Substitutions in a minibinder against a Rufibacter STAS/SEC14 domain-containing protein

The binder covers a helical face of this Rufibacter STAS/SEC14 domain-containing protein, along with an adjoining loop and strands near the N-terminus. The surface mixes tyrosines and other hydrophobic side chains with acidic ones. All structures and binding effects here are model predictions, and experiments might show otherwise.

Target: MKLEYDPAKDVLMVEWPDFEEYAIPELHYTLDSIVEAVRSYDIKNLLIDARSAVIAVGQKEYDEIAGKFANNLLTTRLRKLARLITDSSIREAHVQSFKQNARFSFEVESFPTKEEALPWLERA

Starting binder, 92 residues: NDDLSEEEGEADARRLLRELQEIDAENFPEEAARFFRRAERRLGRRSFRRLAELLEEKEAAATGLEKRVYKHATRMAQVAHGPKEIAAKANQ

Backbone model:
Amino acid sequence: MKLEYDPAKDVLMVEWPDFEEYAIPELHYTLDSIVEAVRSYDIKNLLIDARSAVIAVGQKEYDEIAGKFANNLLTTRLRKLARLITDSSIREAHVQSFKQNARFSFEVESFPTKEEALPWLERA
Amino acid sequence: NDDLSEEEGEADARRLLRELQEIDAENFPEEAARFFRRAERRLGRRSFRRLAELLEEKEAAATGLEKRVYKHATRMAQVAHGPKEIAAKANQ
């Protein structure tokens, strides 16, 4: 369940992990494995479901780890990254997506539901 | 080849489980991450799928810190399995 791939849509779907101090090495292993899958199988679209993820680290540490993940994706041919987040987080995510889009080769957007994200991933 | 026999996958998974159970809880995330990085170069998707199932059983039966340890081990086994499953679909 952690990694699902739809070859017809070329979409890798993943569940965003919990961020906690005890499990930082596991977190790096998980994020590195996602990047390697995108790189090795030439995946163009990534859907990250963050709606159930618990963030139990400070904002600076979160941004460093998630930022490293996003930077590592620059070594791939990824075109689009969709994030599923709760409605209460959408405003902040839009600000972060804008900053990321200005700095990266792939597009990043946030959505409250998979139904809204999938049409956006499918657009050329 | 990722298509090991069920018997070979089961034997590998139980050996991996024993090795993981020897890791101290204090150092578990770091040592387990190194362990899985080494193991995934050598073992196939059936081994990790079966290991994840065994770890899920252990997690369900455990409490406290032990349950937390098995939760993280289960997640890592699922992460090790996922890319190998993607490779199998891509080669169809």

The binder meets the target through its second and fourth helices. Each variant is made from the parent, meaning the best design so far, and compared with it.

We begin with Arg68→Leu, in the fourth helix, where the arginine forms a salt bridge with target Glu20 and lies against target Tyr22. The variant is predicted to lose a great deal of affinity and is dropped. Leucine keeps the tyrosine contact but not the bridge, and a purely hydrophobic side chain probably sits poorly beside this acidic loop.

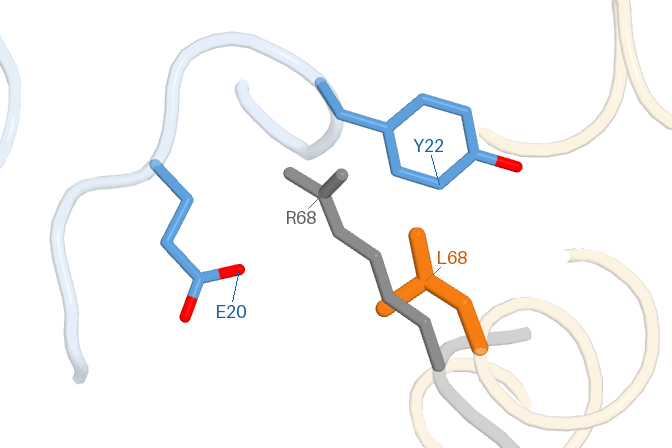
Arg68→Leu beside target Glu20 and Tyr22, with the old side chain gray, the new one orange and target residues blue. Only one of the repeated predictions is pictured each time, with dashes for its possible hydrogen bonds; some don't hold up in repeat predictions, and the text doesn't count them.

In Ala25→Ser/Glu30→Met/Ala33→Met/Arg68→Lys, the first three sites belong to the second helix. The backbone of Ala25 hydrogen-bonds to target Tyr22, while Glu30 and Ala33 rest on target Pro25. The modelled effect is unfavorable, so the parent stays. Lysine preserves the bridge to target Glu20, and both Met33 and binder Ala90 pick up tyrosine contacts, so the contacts do not explain the loss.

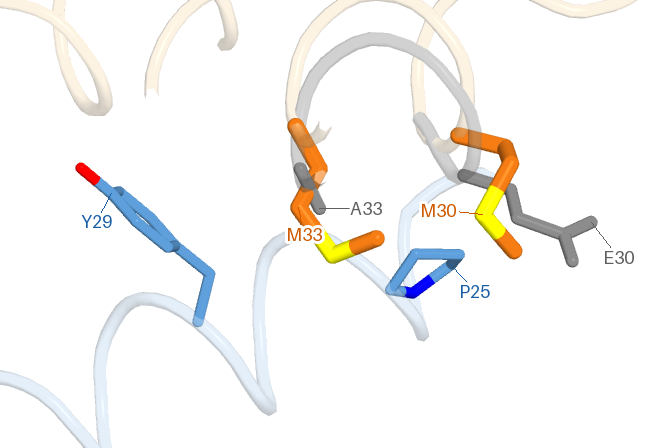
Ala33→Met and Glu30→Met with target Pro25 and Tyr29.

Next is Ala61→Arg/Arg68→Glu/Val69→Ala/His72→Ser. Ala61 has no steady target contact, Val69 grazes target Tyr22, and His72 lies against Tyr22 and Glu26 while hydrogen-bonding to Glu20 and Glu26. The prediction is enhanced binding, and this becomes the parent. Ser72 keeps the bond to target Glu26, and binder Leu65 now reaches Tyr22. Glu68 puts like charge near target Glu20, so the original bridge is dispensable in this setting. Smaller residues at 69 and 72 may let the helix settle better, but no single substitution can take the credit.

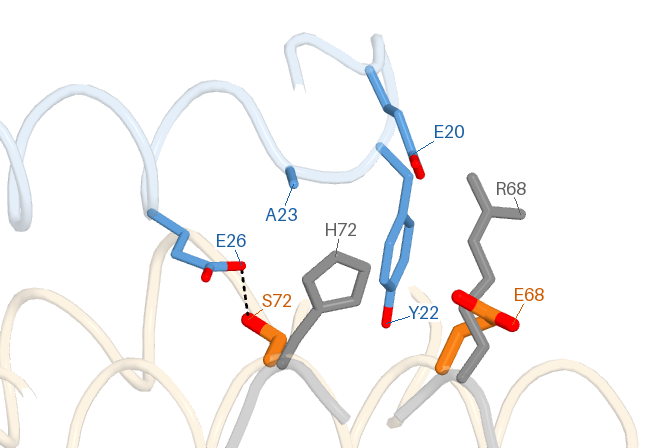
His72→Ser and Arg68→Glu with target Glu20, Tyr22, Ala23 and Glu26.

Ser72→Asp/Arg75→Asn changes two partners of target Glu26: the serine hydrogen-bonds to it, and the arginine lies against it in a salt bridge. A severe impairment is predicted, and the pair is discarded. No reliable binding arrangement emerges. Removing a positive charge and adding a negative one beside a glutamate is a plausible cause.

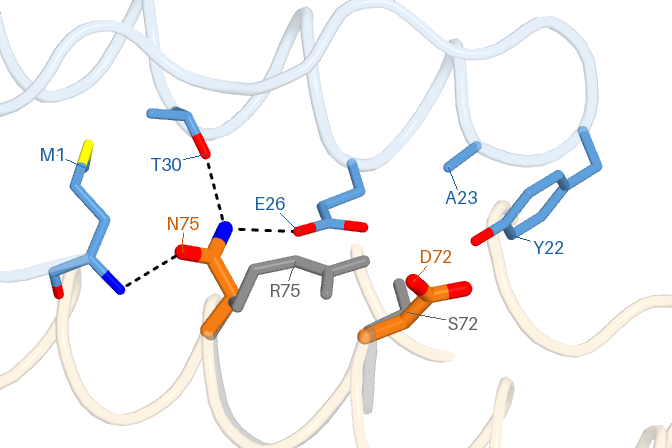
Arg75→Asn and Ser72→Asp near target Tyr22, Ala23 and Glu26.

Ser72→Asp alone replaces the same hydrogen-bonding serine while leaving Arg75 in place. This variant is likely to bind far less avidly than the parent, which stays. Again the model cannot place the binder with confidence. The aspartate is enough to do the damage, probably by repelling target Glu26, so the cost of losing Arg75 remains unknown.

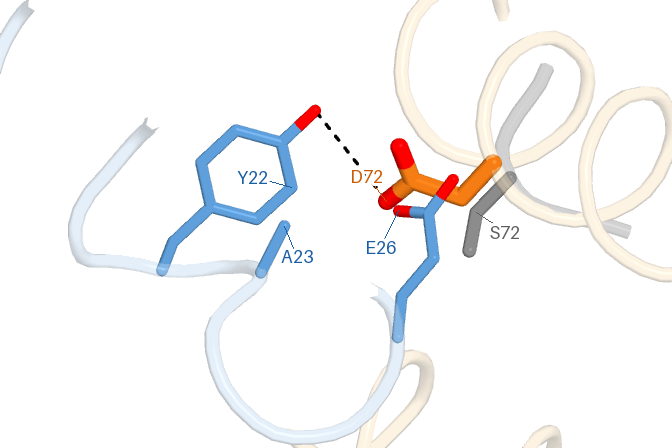
Ser72→Asp with target Tyr22, Ala23 and Glu26.

Asp3→Asn/Thr74→Arg alters the binder's N-terminal loop and fourth helix, at sites without steady target contacts. The variant gains predicted affinity and becomes the parent. Neither new residue engages the target, although binder Ala33 regains a contact with target Pro25 and binder Pro83 one with Leu3. Both substitutions make the binder more positive, which may suit this acidic surface.

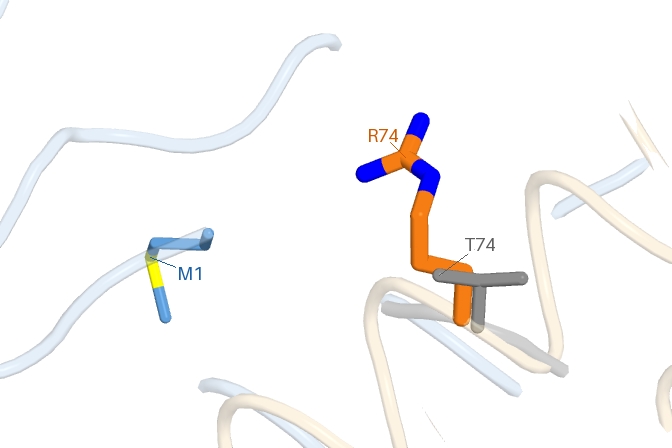
Thr74→Arg with target Met1.

Ala11→Glu lies in the first helix, where the alanine is clear of the target. The computed effect is unfavorable, and alanine is retained. Glutamate makes no contact either, so any explanation is indirect, perhaps the added negative charge or a disturbance of the binder's fold.

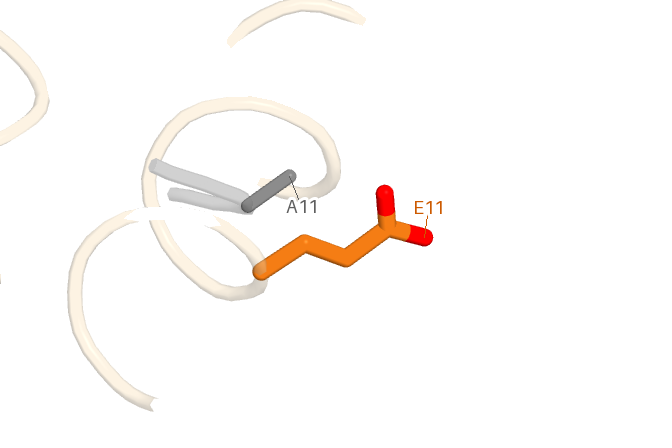
Ala11→Glu, with no target residue close enough to be drawn.

Arg37→Val shortens a second-helix side chain that lies against target Tyr29. The prediction is reduced binding, so the arginine stays. Valine still touches the ring, and binder Ile86 adds a contact with target Leu12. However, valine is a poorer helix former and cannot pair with target Asp32, as the arginine does in the starting design; either could matter.

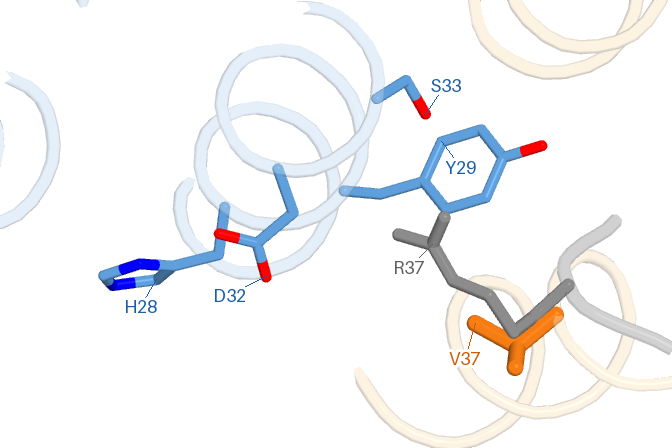
Arg37→Val with target His28, Tyr29, Asp32 and Ser33.

In Ala25→Trp/Gln78→Met/Lys84→Leu/Ala90→Ile, Ala25 brushes target Tyr22, Gln78 hydrogen-bonds to the backbone of target Met1, Lys84 skims target Leu3 and Tyr5, and Ala90 rests on target Tyr41. The model indicates a probable impairment, and the set is dropped. Ile90 reaches both Tyr5 and Tyr41, but Trp25 and Met78 find no steady partner, and binder Pro29 and Leu65 leave Tyr22. Those losses may outweigh the added packing.

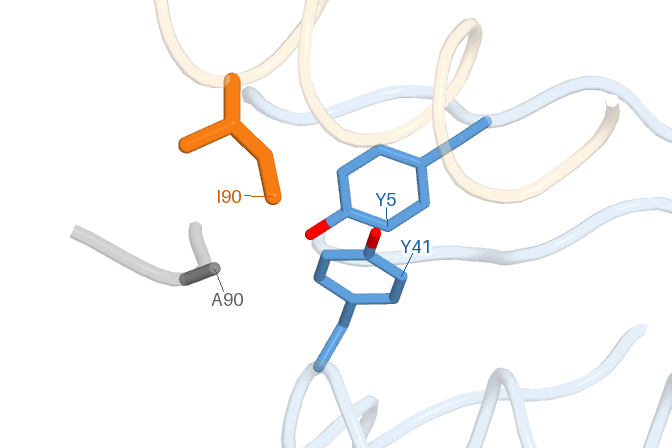
Ala90→Ile with target Tyr5 and Tyr41, the parent overlaid on the variant's pose.

Phe28→Asp/Ser72→Phe/Ala73→Leu/Val79→Thr involves both contact helices. Phe28 grazes target Tyr22, Ser72 bonds to target Glu26, Ala73 has no steady partner, and Val79 sits against target Tyr29 and Thr30. The variant is expected to bind far less avidly than the parent and is set aside. It has no dependable docked position. New bulk at 72 and 73 and lost hydrophobic character at 28 and 79 are all possible causes.

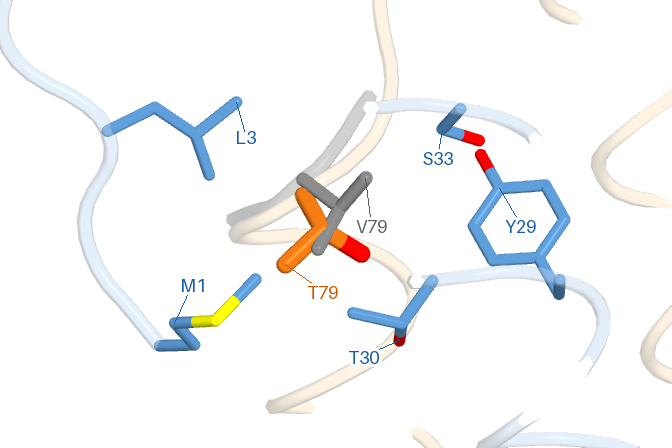
Val79→Thr with target Met1, Leu3, Tyr29, Thr30 and Ser33, overlaid on the parent's pose.

Pro83→Lys replaces a fourth-helix proline that contacts target Leu3, Glu4, Tyr5 and Leu12. The variant is predicted to gain affinity and becomes the parent. Lysine faces the target's helix instead, hydrogen-bonding to Ser33 and forming a salt bridge with Glu36. Elsewhere, binder Arg37 pairs with target Asp32, Arg75 with target Glu20, and Val79 reaches target Met1. The charge pairing probably helps, and removing a proline may also regularize the binder's helix.

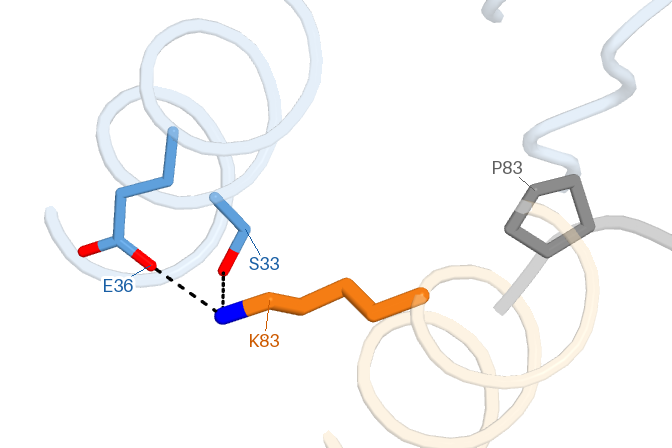
Pro83→Lys with target Ser33 and Glu36, the parent overlaid on the variant's pose.

Glu7→Asp/Ala52→Ile/Ser72→Phe/Lys83→Leu combines two sites away from the target with the serine bonded to target Glu26 and the lysine bonded to target Ser33 and Glu36. The predicted effect is unfavorable, so the parent stands. Phe72 lies against target Tyr22 and Ala23, and Leu83 against Leu3 and Ser33. A phenylalanine can therefore fit at 72, but the new packing apparently fails to repay the lost polar bonds, which include the bridge from binder Arg37 to target Asp32.

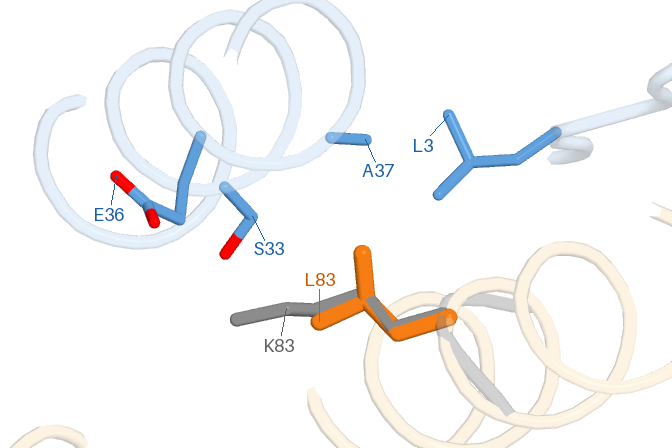
Lys83→Leu with target Leu3, Ser33, Glu36 and Ala37.

Ala25→Met/Leu65→Ser changes two neighbors of target Tyr22, which the alanine grazes and the leucine leans on. Predicted binding is essentially unchanged, and the parent is kept. Neither new residue holds a target contact, while binder Ala87 picks up target Tyr41. The leucine's contact appears to be expendable.

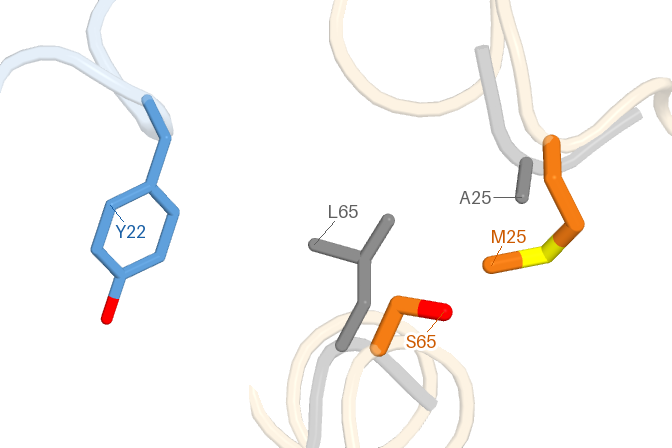
Leu65→Ser and Ala25→Met with target Tyr22.

In Pro29→Lys/Glu40→Met/Ala69→Leu/Met76→Gly, Pro29 rests on target Tyr22 and Pro25, and Ala69 just reaches Tyr22. Glu40 hydrogen-bonds to target Tyr29, and Met76 lies across Glu26 and Tyr29. The model points to a severe impairment, and the variant is dropped. No convincing complex forms. Stripping both a hydrogen bond and packing from Tyr29 could be responsible, as could a helix-weakening glycine, but the effects cannot be separated.

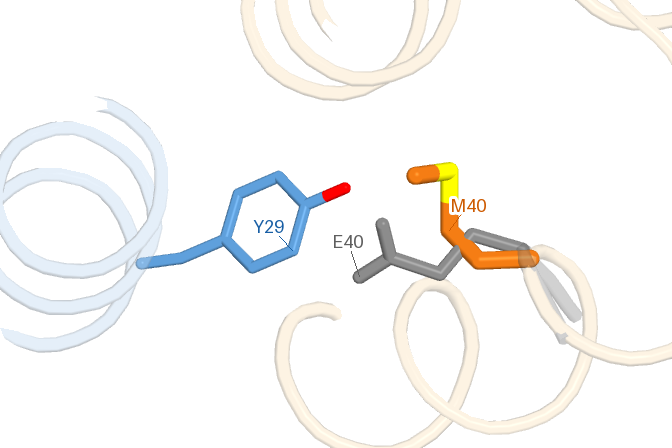
Glu40→Met with target Tyr29, overlaid on the parent's pose.

Ala25→Gly/Glu68→Gln/Met76→Phe/Val79→Glu alters the light touch of Ala25 on target Tyr22, the glutamate beside target Glu20 and Tyr22, and the methionine and valine that flank target Tyr29. It is likely to bind far less avidly than the parent and is not kept. Phe76 retains the methionine's partners and Glu79 hydrogen-bonds to target Thr30, but contacts with target Met1, Pro7 and Pro25 are lost. Partly burying a carboxylate at 79 may cost more than is gained by removing the like charge at 68.

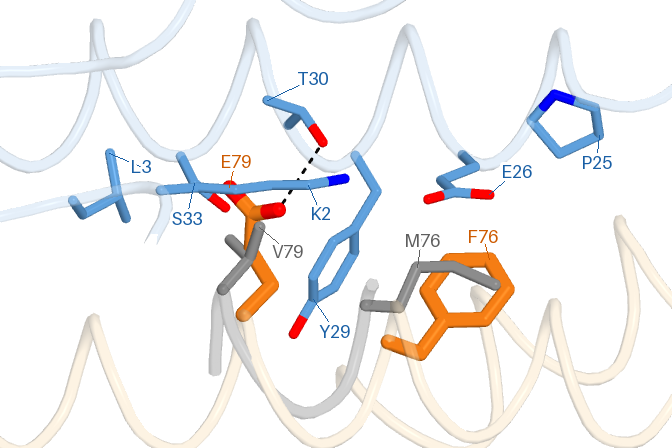
Val79→Glu and Met76→Phe with target Pro25, Glu26, Tyr29 and Thr30.

Ser72→Lys/Ala80→Phe enlarges the serine bonded to target Glu26 and an alanine that skims target Tyr29. The variant is predicted to lose a great deal of affinity, and the parent remains. The binder docks differently, with Lys72 bonding to the backbone of target Pro7 and Phe80 holding no contact. Although lysine could in principle pair with Glu26, one or both larger side chains probably fail to fit the original arrangement.

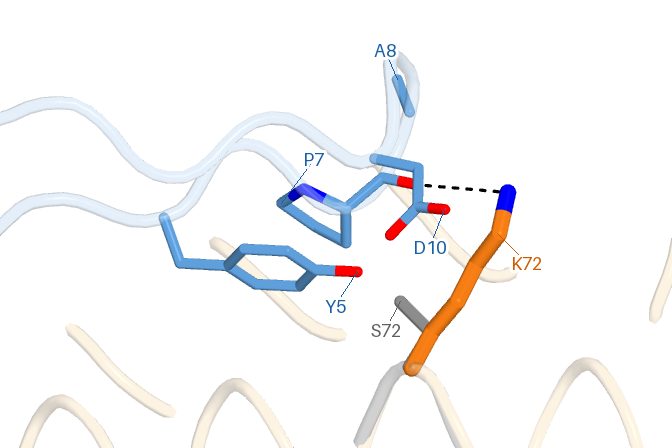
Ser72→Lys with target Tyr5, Pro7, Ala8 and Asp10, the parent overlaid on the variant's pose.

Ala69→Asn changes a residue at the fringe of target Tyr22. The computed effect is negligible, and the alanine is kept. Asparagine hydrogen-bonds to the tyrosine, but such a bond may do little more than replace one with water.

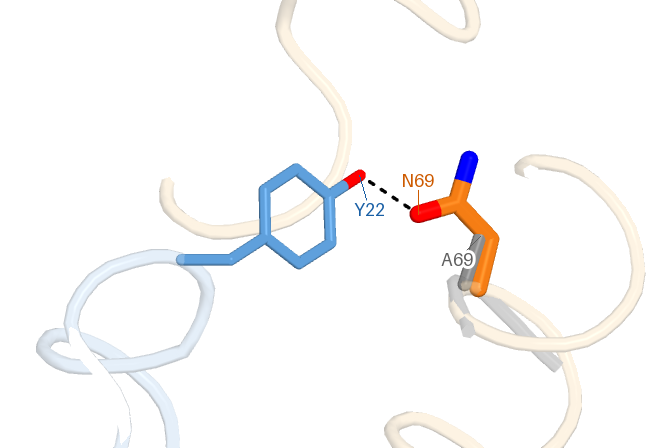
Ala69→Asn with target Tyr22.

The best design overall carries Asp3→Asn/Ala61→Arg/Arg68→Glu/Val69→Ala/His72→Ser/Thr74→Arg/Pro83→Lys. It is predicted to bind far better than the starting design, with a confidently modelled interface.

Final binder: NDNLSEEEGEADARRLLRELQEIDAENFPEEAARFFRRAERRLGRRSFRRLAELLEEKEARATGLEKEAYKSARRMAQVAHGKKEIAAKANQ

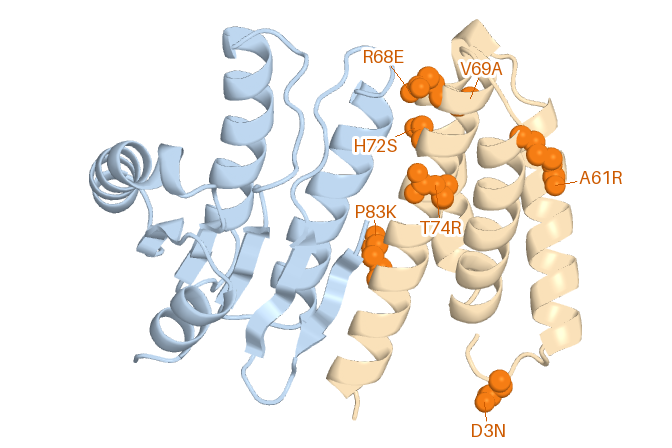
The final complex, with the target pale blue, the binder pale orange and side chains that differ from the start as orange spheres.

The predictions favor a binder that surrounds the target's tyrosines and offers polar partners to its acids. Target Tyr29 is enclosed by binder Phe36, Arg37, Met76 and Val79, with a hydrogen bond from Glu40. Binder Pro29 covers target Tyr22 and Pro25, and Ile86 covers the hydrophobic patch around target Leu3, Tyr5, Leu12 and Tyr41, although these roles rest mostly on the modelled contacts. Long basic side chains suit the acids: binder Arg75 for target Asp18, Glu20 and Glu26, Arg37 for Asp32, and Lys83 for Glu36. Binder position 72 does best with a small, neutral hydrogen-bond donor facing Glu26.

The predictions argue against aspartate at binder position 72, valine at 37 and, at least in the starting context, leucine at 68. Bulk at 72 and polar residues at 79 also look unpromising, though they appear only in combination with other substitutions. Extra contacts alone are a poor guide, since neither added hydrophobic packing nor a peripheral hydrogen bond reliably improves predicted binding.